Q: The target is an HMA domain-containing protein from Sulfolobus acidocaldarius: MDEFNKKEINNELRVMRFQVFDVECGNCVYKIKRALATLPDVVDINITPDFDNSKAVVILRYKGNLDKREIEEILKEISEESPYHEYKAVWES

The starting nanobody, numbered sequentially, is: QVQLQESGGGLVQAGGSLRLSCAASGRITSRFAFGWFRQAPGKEREFVAAIKWSGGRTNYADSVKGRFTISRDNAKNTVYLQMNSLKPEDTAVYYCAAVDFSDDNDYFPYWGQGTQVTVSS

Computed backbone of the complex, before any changes:
């Protein structure tokens, strides 16, 4: 057990915003949303596609801590299911 | 509604080069991807390379990276496979394939008839 007055472990709502490249159709959006929904700390997922530029903006609302590497690993997994899509996250800051 | 015809196969010595062509006819949209697959006798068909029609992004099987190059010529509706440093294990029937990735089915529904590539020692 750590010191008194430890960091609060409450479920403050946080927001993560990033782009995903190689998003070219509605089924791409569906697969990404379904995969991100498997993360237990994610509360809401908003995906705004830009199919003409093969990308989408993703806004995640989540509680607790979410590691960017978990996002990258999920995207890698669904990319490996297709010979012609490679979904990659790009972090804006 | 999309038809594919391969050409450029033949007999070549190990270490040599060969260029395959795949002529596509029918309606090709910006949401198409094309691929090359190969099948050696007694083996399952395996992925070789793919290219997206728009933007030209490519993907390769590990066994051919650095030796094979897929490309396209949008004006001629043609996809190419440049095969360099050929080995006897590259001997196979090579198939051109296509997909409209709007469906995102993880497979290619359109196939050519295939062209034989034989690499001798």
């Amino acid at each position: 057990m750590d010191e008194f007055n430890k960091k609060e472990i409450n479920n403050e709502l946080r927001v993560m915003r990033f782009q995903v490249f190689d998003v070219e159709c509605g089924n791409c959006v569906y697969k990404i949303k379904r995969a991100l929904a498997t993360l237990p700390d994610v509360v809401d997922i908003n995906i705004t596609p830009d199919f003409d530029n093969s990308k989408a903006v993703v806004i995640l609302r989540y509680k607790g801590n979410l590691d960017k590497r978990e996002i990258e690993e999920i995207l890698k997994e669904i990319s490996e299911e297709s010979p012609y899509h490679e979904y990659k996250a790009v972090w804006e800051s | 509604q999309v038809q594919l015809q391969e050409s450029g196969g033949g007999l070549v010595q190990a270490g040599g080069s060969l260029r395959l062509s795949c002529a596509a006819s029918g309606r090709i949209t910006s949401r198409f991807a094309f691929g090359w697959f190969r099948q050696a006798p007694g083996k399952e068909r395996e992925f070789v390379a793919a290219i997206k029609w728009s933007g030209g992004r490519t993907n390769y099987a590990d066994s051919v990276k650095g030796r094979f190059t897929i490309s396209r010529d949008n004006a001629k509706n043609t996809v190419y496979l440049q095969m360099n440093s050929l080995k006897p294990e590259d001997t196979a029937v090579y198939y051109c394939a296509a997909v409209d990735f709007s469906d995102d089915n993880d497979y290619f529904p359109y196939w050519g008839q295939g062209t034989q590539v034989t690499v001798s020692s």

A: All structures and outcomes here come from computational predictions of the interface, not from measurements.

Q: Would you expect A33L/A50F/V99T/S102I to help this binder engage the target?

A: No, it should hinder engagement. Neither this design nor the start has a reliable pose, so contacts cannot explain why. The start remains the reference, the best design so far.

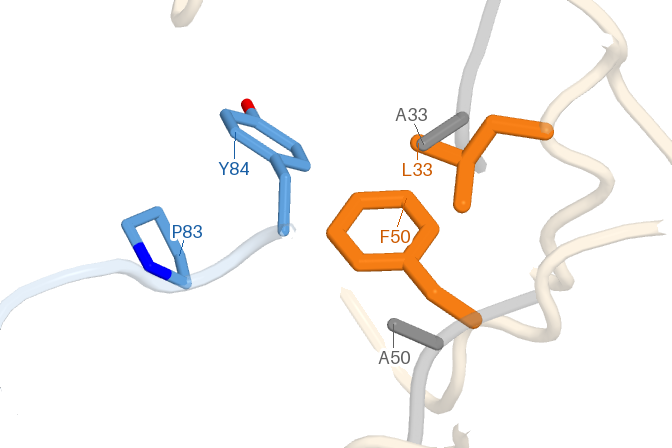
A50F and A33L near target P83 and Y84, with old side chains gray, new ones orange and target residues blue. Dashes in these pictures mark polar contacts in a single prediction; the text goes by what most predictions agree on, which may be fewer bonds.

Q: How would K52I/R57Q/F101L/Y107R change the interaction?

A: It is predicted to weaken it. CDR2 gives up two positive charges and CDR3 two aromatic rings, but the binder's placement is again too uncertain to explain the result.

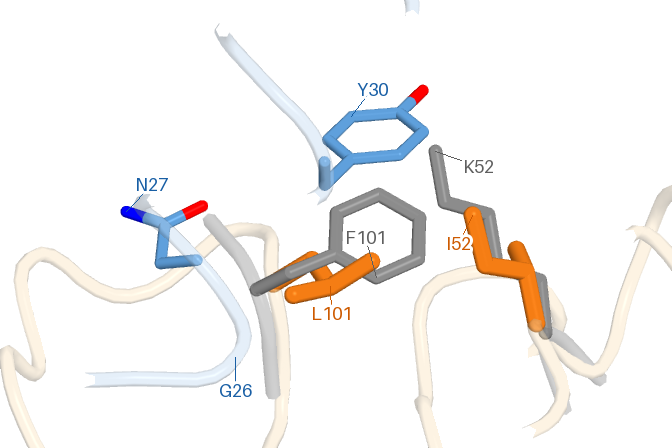
K52I and F101L near target G26, N27 and Y30, with the old binder laid onto the new pose.

Q: Is N59K/N105T/Y107E/F108T a stronger binder than the reference, or a weaker one?

A: Far stronger, by prediction, and a credible pose appears. In CDR2, K59 hydrogen-bonds to the backbone of target S79, S82 and H85 and forms a salt bridge with target E86. Lysine's long, positive side chain suits such a cluster of oxygens. In CDR3, E107 rests against target N27, while T105 and T108 make no lasting contact. No replacement can take sole credit, and all four carry into the new reference.

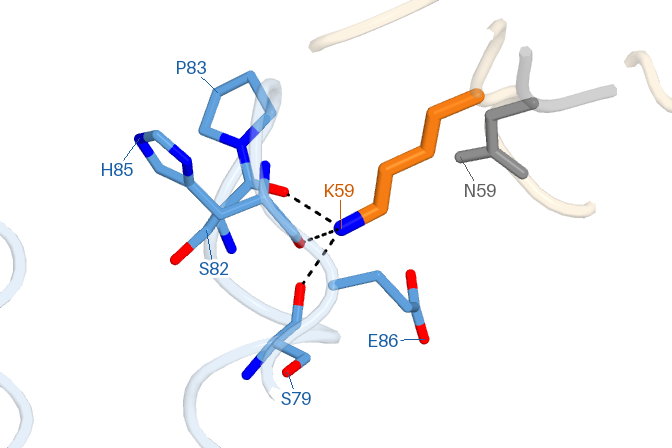
N59K with target S79, S82, P83, H85 and E86.

Q: Should E107R help engagement?

A: Yes, it should. The arginine gives up the glutamate's contact with target N27 and finds no stable partner. However, the binder's D106 now packs against target C25 and N27 and hydrogen-bonds to N27, so the benefit may be indirect. R107 joins the reference.

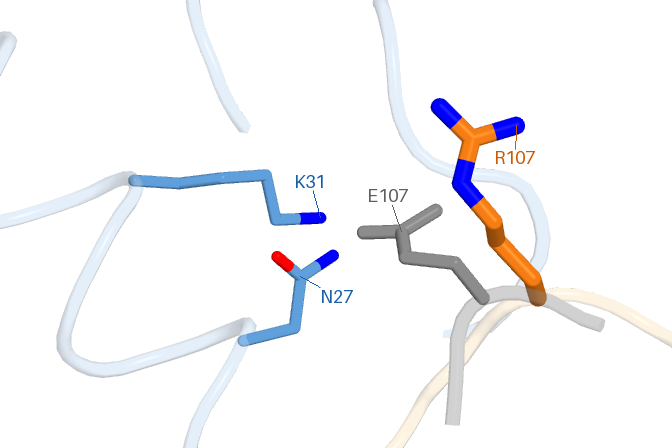
E107R near target N27 and K31.

Q: What would T108V do to the interaction?

A: It would be expected to weaken it. In the current reference, the binder's T108 hydrogen-bonds to target Y84. Valine has a similar shape but no hydroxyl, and loses that contact. The binder's D106 also lets go of target C25 and N27, although its K52 gains packing against target E24. The hydroxyl may help position CDR3, and T108 stays.

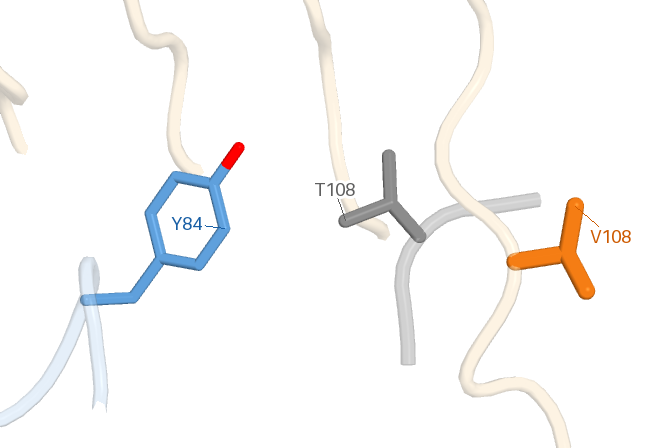
T108V beside target Y84.

Q: Which better describes P109S, stronger or weaker?

A: Stronger, in the model. Neither residue at this CDR3 position keeps contact with the target. Elsewhere, the binder's R57 gains a salt bridge with target E24, and its K59 packs against target H85 instead of E86. Removing proline's rigid ring may let the binder settle differently. S109 is carried forward.

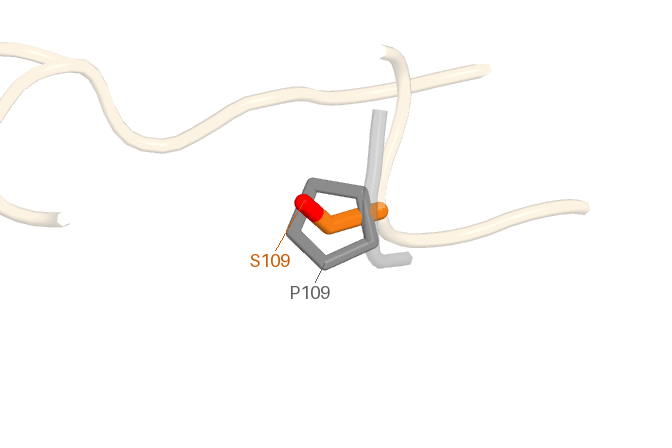
P109S, with no target residue close enough to draw.

Q: Would you expect F34L/K52R/R57P/D106L to help?

A: No, it should greatly hinder engagement, and no dependable pose remains. In the reference, the binder's K52 and R57 form salt bridges with target D22 and E24, its D106 pairs with target K31, and its F34 only grazes target Y84. Proline and leucine cannot make salt bridges, a plausible cause, though the replacements cannot be judged separately.

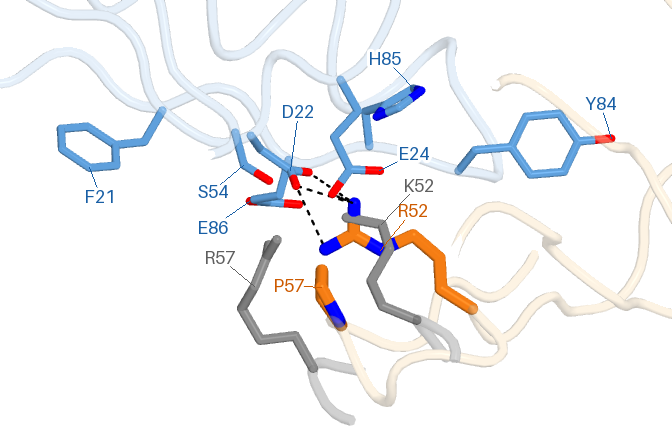
K52R and R57P near target D22, E24 and Y84.

Q: How would G35K/A50N/K52N/R57Y affect the interaction?

A: It is predicted to weaken it greatly. The pose shifts. On the binder, K35 presses on target Y84, which glycine only skimmed, while N50 loses alanine's packing there. N52 and Y57 trade the acidic patch's salt bridges for other contacts: N52 hydrogen-bonds to target S54 and the D52 backbone, and Y57 lies against target F21, D22 and S54. The framework's F37 and F47 leave target P83. The new contacts apparently cannot compensate.

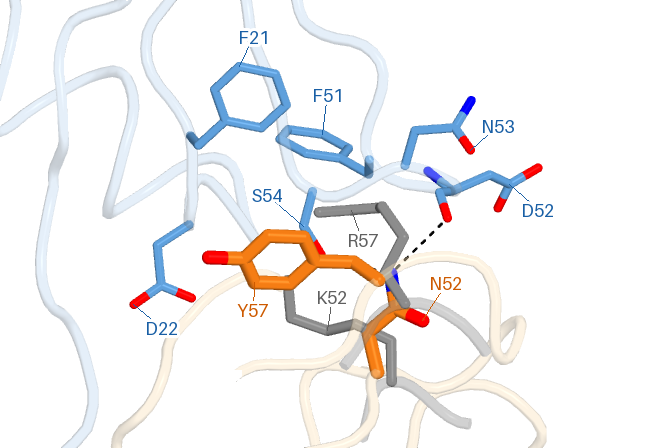
K52N and R57Y near target F21, D22, D52 and S54, with the old binder laid onto the new pose.

Q: Is K59N alone stronger or weaker than the reference?

A: Weaker, by prediction. The shorter, neutral asparagine hydrogen-bonds only to the backbone of target P83, giving up lysine's backbone bonds and its salt bridge with target E86. The binder's K52 also loses its bridge to target E24. This isolates a contribution from K59, probably through both reach and charge.

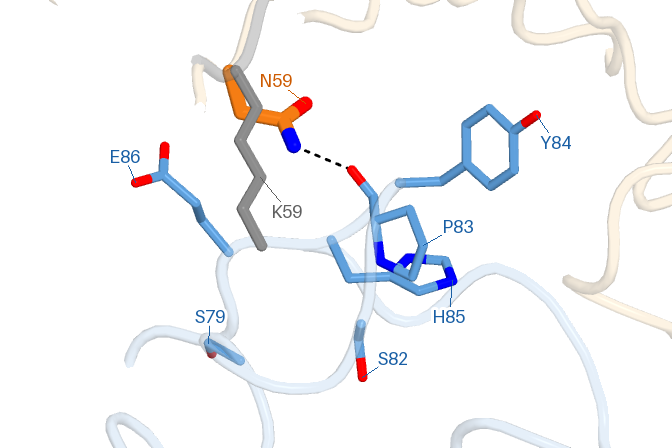
K59N with target S79, S82, P83, H85 and E86.

Q: Should A50I help the binder engage?

A: No, it should hinder it. In CDR2, alanine packs against target Y84, and isoleucine reaches target P83 as well. Despite some gains elsewhere, the binder's K59 loses its packing on target H85 and its bridge to E86. The extra bulk may displace that lysine.

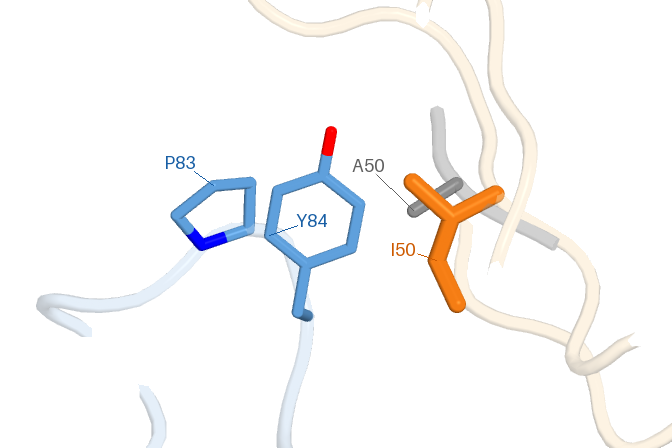
A50I beside target P83 and Y84.

Q: How would D106I change things?

A: The predicted interaction is much weaker. The binder's aspartate packs against target C25, N27 and H85, hydrogen-bonds to the latter two and forms a salt bridge with K31. Isoleucine holds none of these, and the binder's T108 loses its bond to target Y84. This site appears to need a polar, negative side chain.

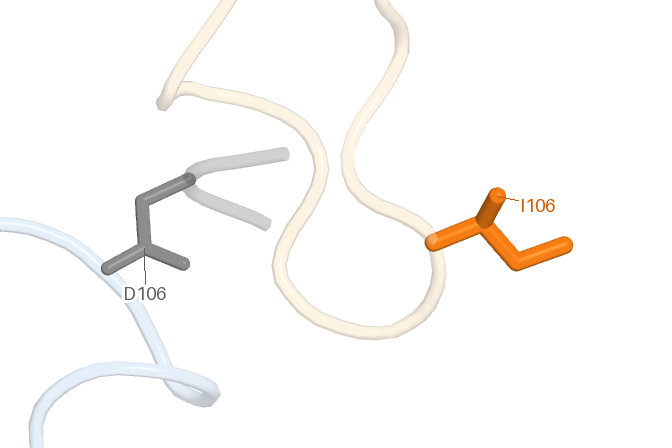
D106I, with the old binder laid onto the new pose and no target residue close enough to draw.

Q: Which describes K59N/R107E/T108F/S109T, a stronger binder or a weaker one?

A: A much weaker one, as modelled. The binder's N59 and F108 both pack against target Y84, replacing the lysine's network and the threonine's hydrogen bond. E107 just brushes that tyrosine, and T109 stays clear. The binder's A33 and V99 lose target Y84, and its F37 loses P83. Crowding around the tyrosine may add to the cost of losing K59.

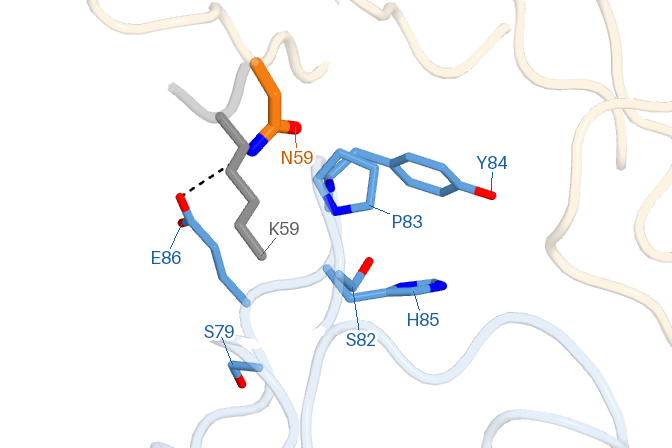
K59N near target P83, Y84, H85 and E86.

Q: Would you expect K59N/V99A/F101P/T108F to aid engagement?

A: No, it should hinder it severely, leaving no trustworthy pose. Besides replacing K59 and T108, it removes the binder's V99, which packs on target Y84, and F101, which lies against target E24, Y84 and H85. Much of the tyrosine's surroundings changes at once, so the blame cannot be divided.

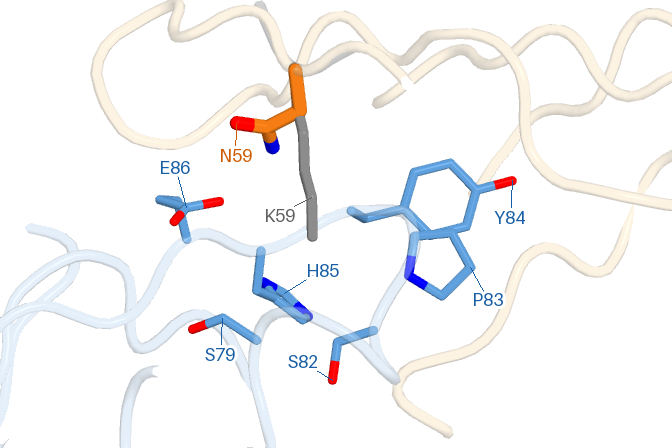
K59N near target S79, S82, H85 and E86, with the variant laid onto the earlier pose.

Q: What would R57W/K59L/V99N/D104G do to the interaction?

A: It is expected to weaken it sharply, again without a convincing pose. Hydrophobic residues replace the positive charges facing target D22, E24 and E86. The binder's V99, against target Y84, turns polar, and its D104 loses the side chain whose hydrogen bond reached the target's G26 backbone. Any of these could contribute.

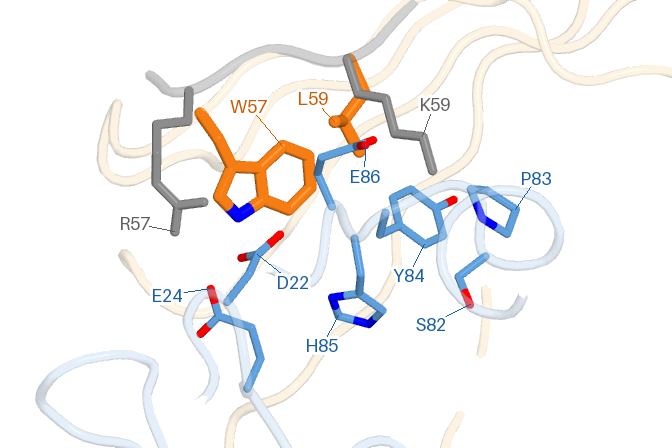
K59L and R57W near target D22, E24 and E86, with the variant laid onto the earlier pose.

Q: Is V99Y stronger or weaker than the reference?

A: Far weaker, by prediction. Like valine, the tyrosine packs against target Y84, but its neighbours rearrange. Although new contacts form, the binder's F101 loses target Y84, its K59 stops packing on H85, and its D106 leaves C25. The ring is probably too large for this CDR3 position.

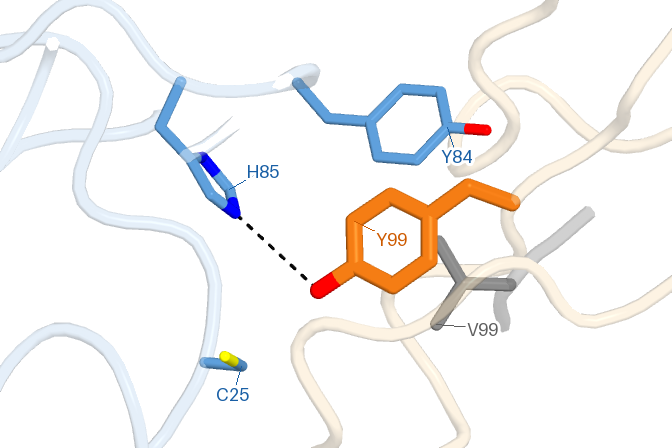
V99Y with target C25, Y84 and H85.

Q: Should K59N/V99I/T105S/S109T help engagement?

A: No, it should hinder it greatly. The binder's N59 bonds only to the target's P83 backbone, while I99 still packs on target Y84. Position 105 remains at the fringe and 109 out of contact. The binder's D106 loses its packing on target C25 and its hydrogen bond to H85. The drop exceeds that of K59N alone, suggesting that the conservative CDR3 replacements add a cost.

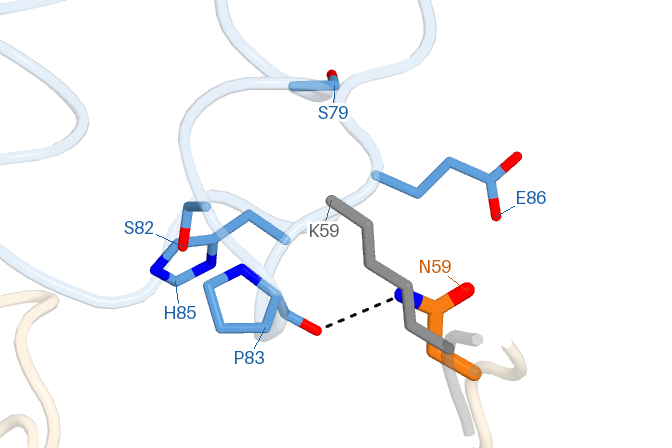
K59N with target S79, S82, P83, H85 and E86.

Q: Which design is best overall?

A: The one carrying N59K/N105T/Y107R/F108T/P109S, which has a confidently modelled interface and is predicted to bind far better than the start: QVQLQESGGGLVQAGGSLRLSCAASGRITSRFAFGWFRQAPGKEREFVAAIKWSGGRTKYADSVKGRFTISRDNAKNTVYLQMNSLKPEDTAVYYCAAVDFSDDTDRTSYWGQGTQVTVSS

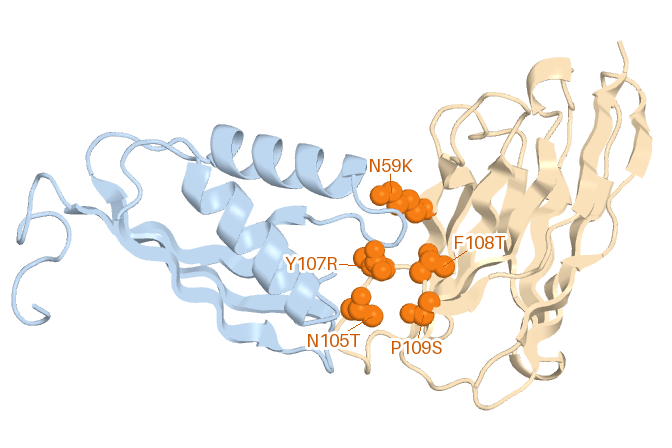
The final complex, with the target pale blue, the binder pale orange and side chains that differ from the start as orange spheres.

Q: What does this target want from a binder?

A: The predictions favor a snug fit around target Y84, made by the binder's small A33 and A50, compact V99, aromatic F101 and the hydroxyl of T108. The framework's F37 and F47 cover target P83.

Around that core they favor complementary charges. The binder's K59 reaches target E86 and the nearby backbone, its K52 and R57 meet target D22 and E24, and its D106 engages target N27, K31 and H85. Single replacements support K59 and D106, whereas K52 and R57 change only in combinations. Arginine at binder position 107 and serine at 109 seem to help indirectly.

The predictions argue against extra bulk at binder positions 50 and 99, losing the hydroxyl at 108, and neutral replacements for K59 or D106.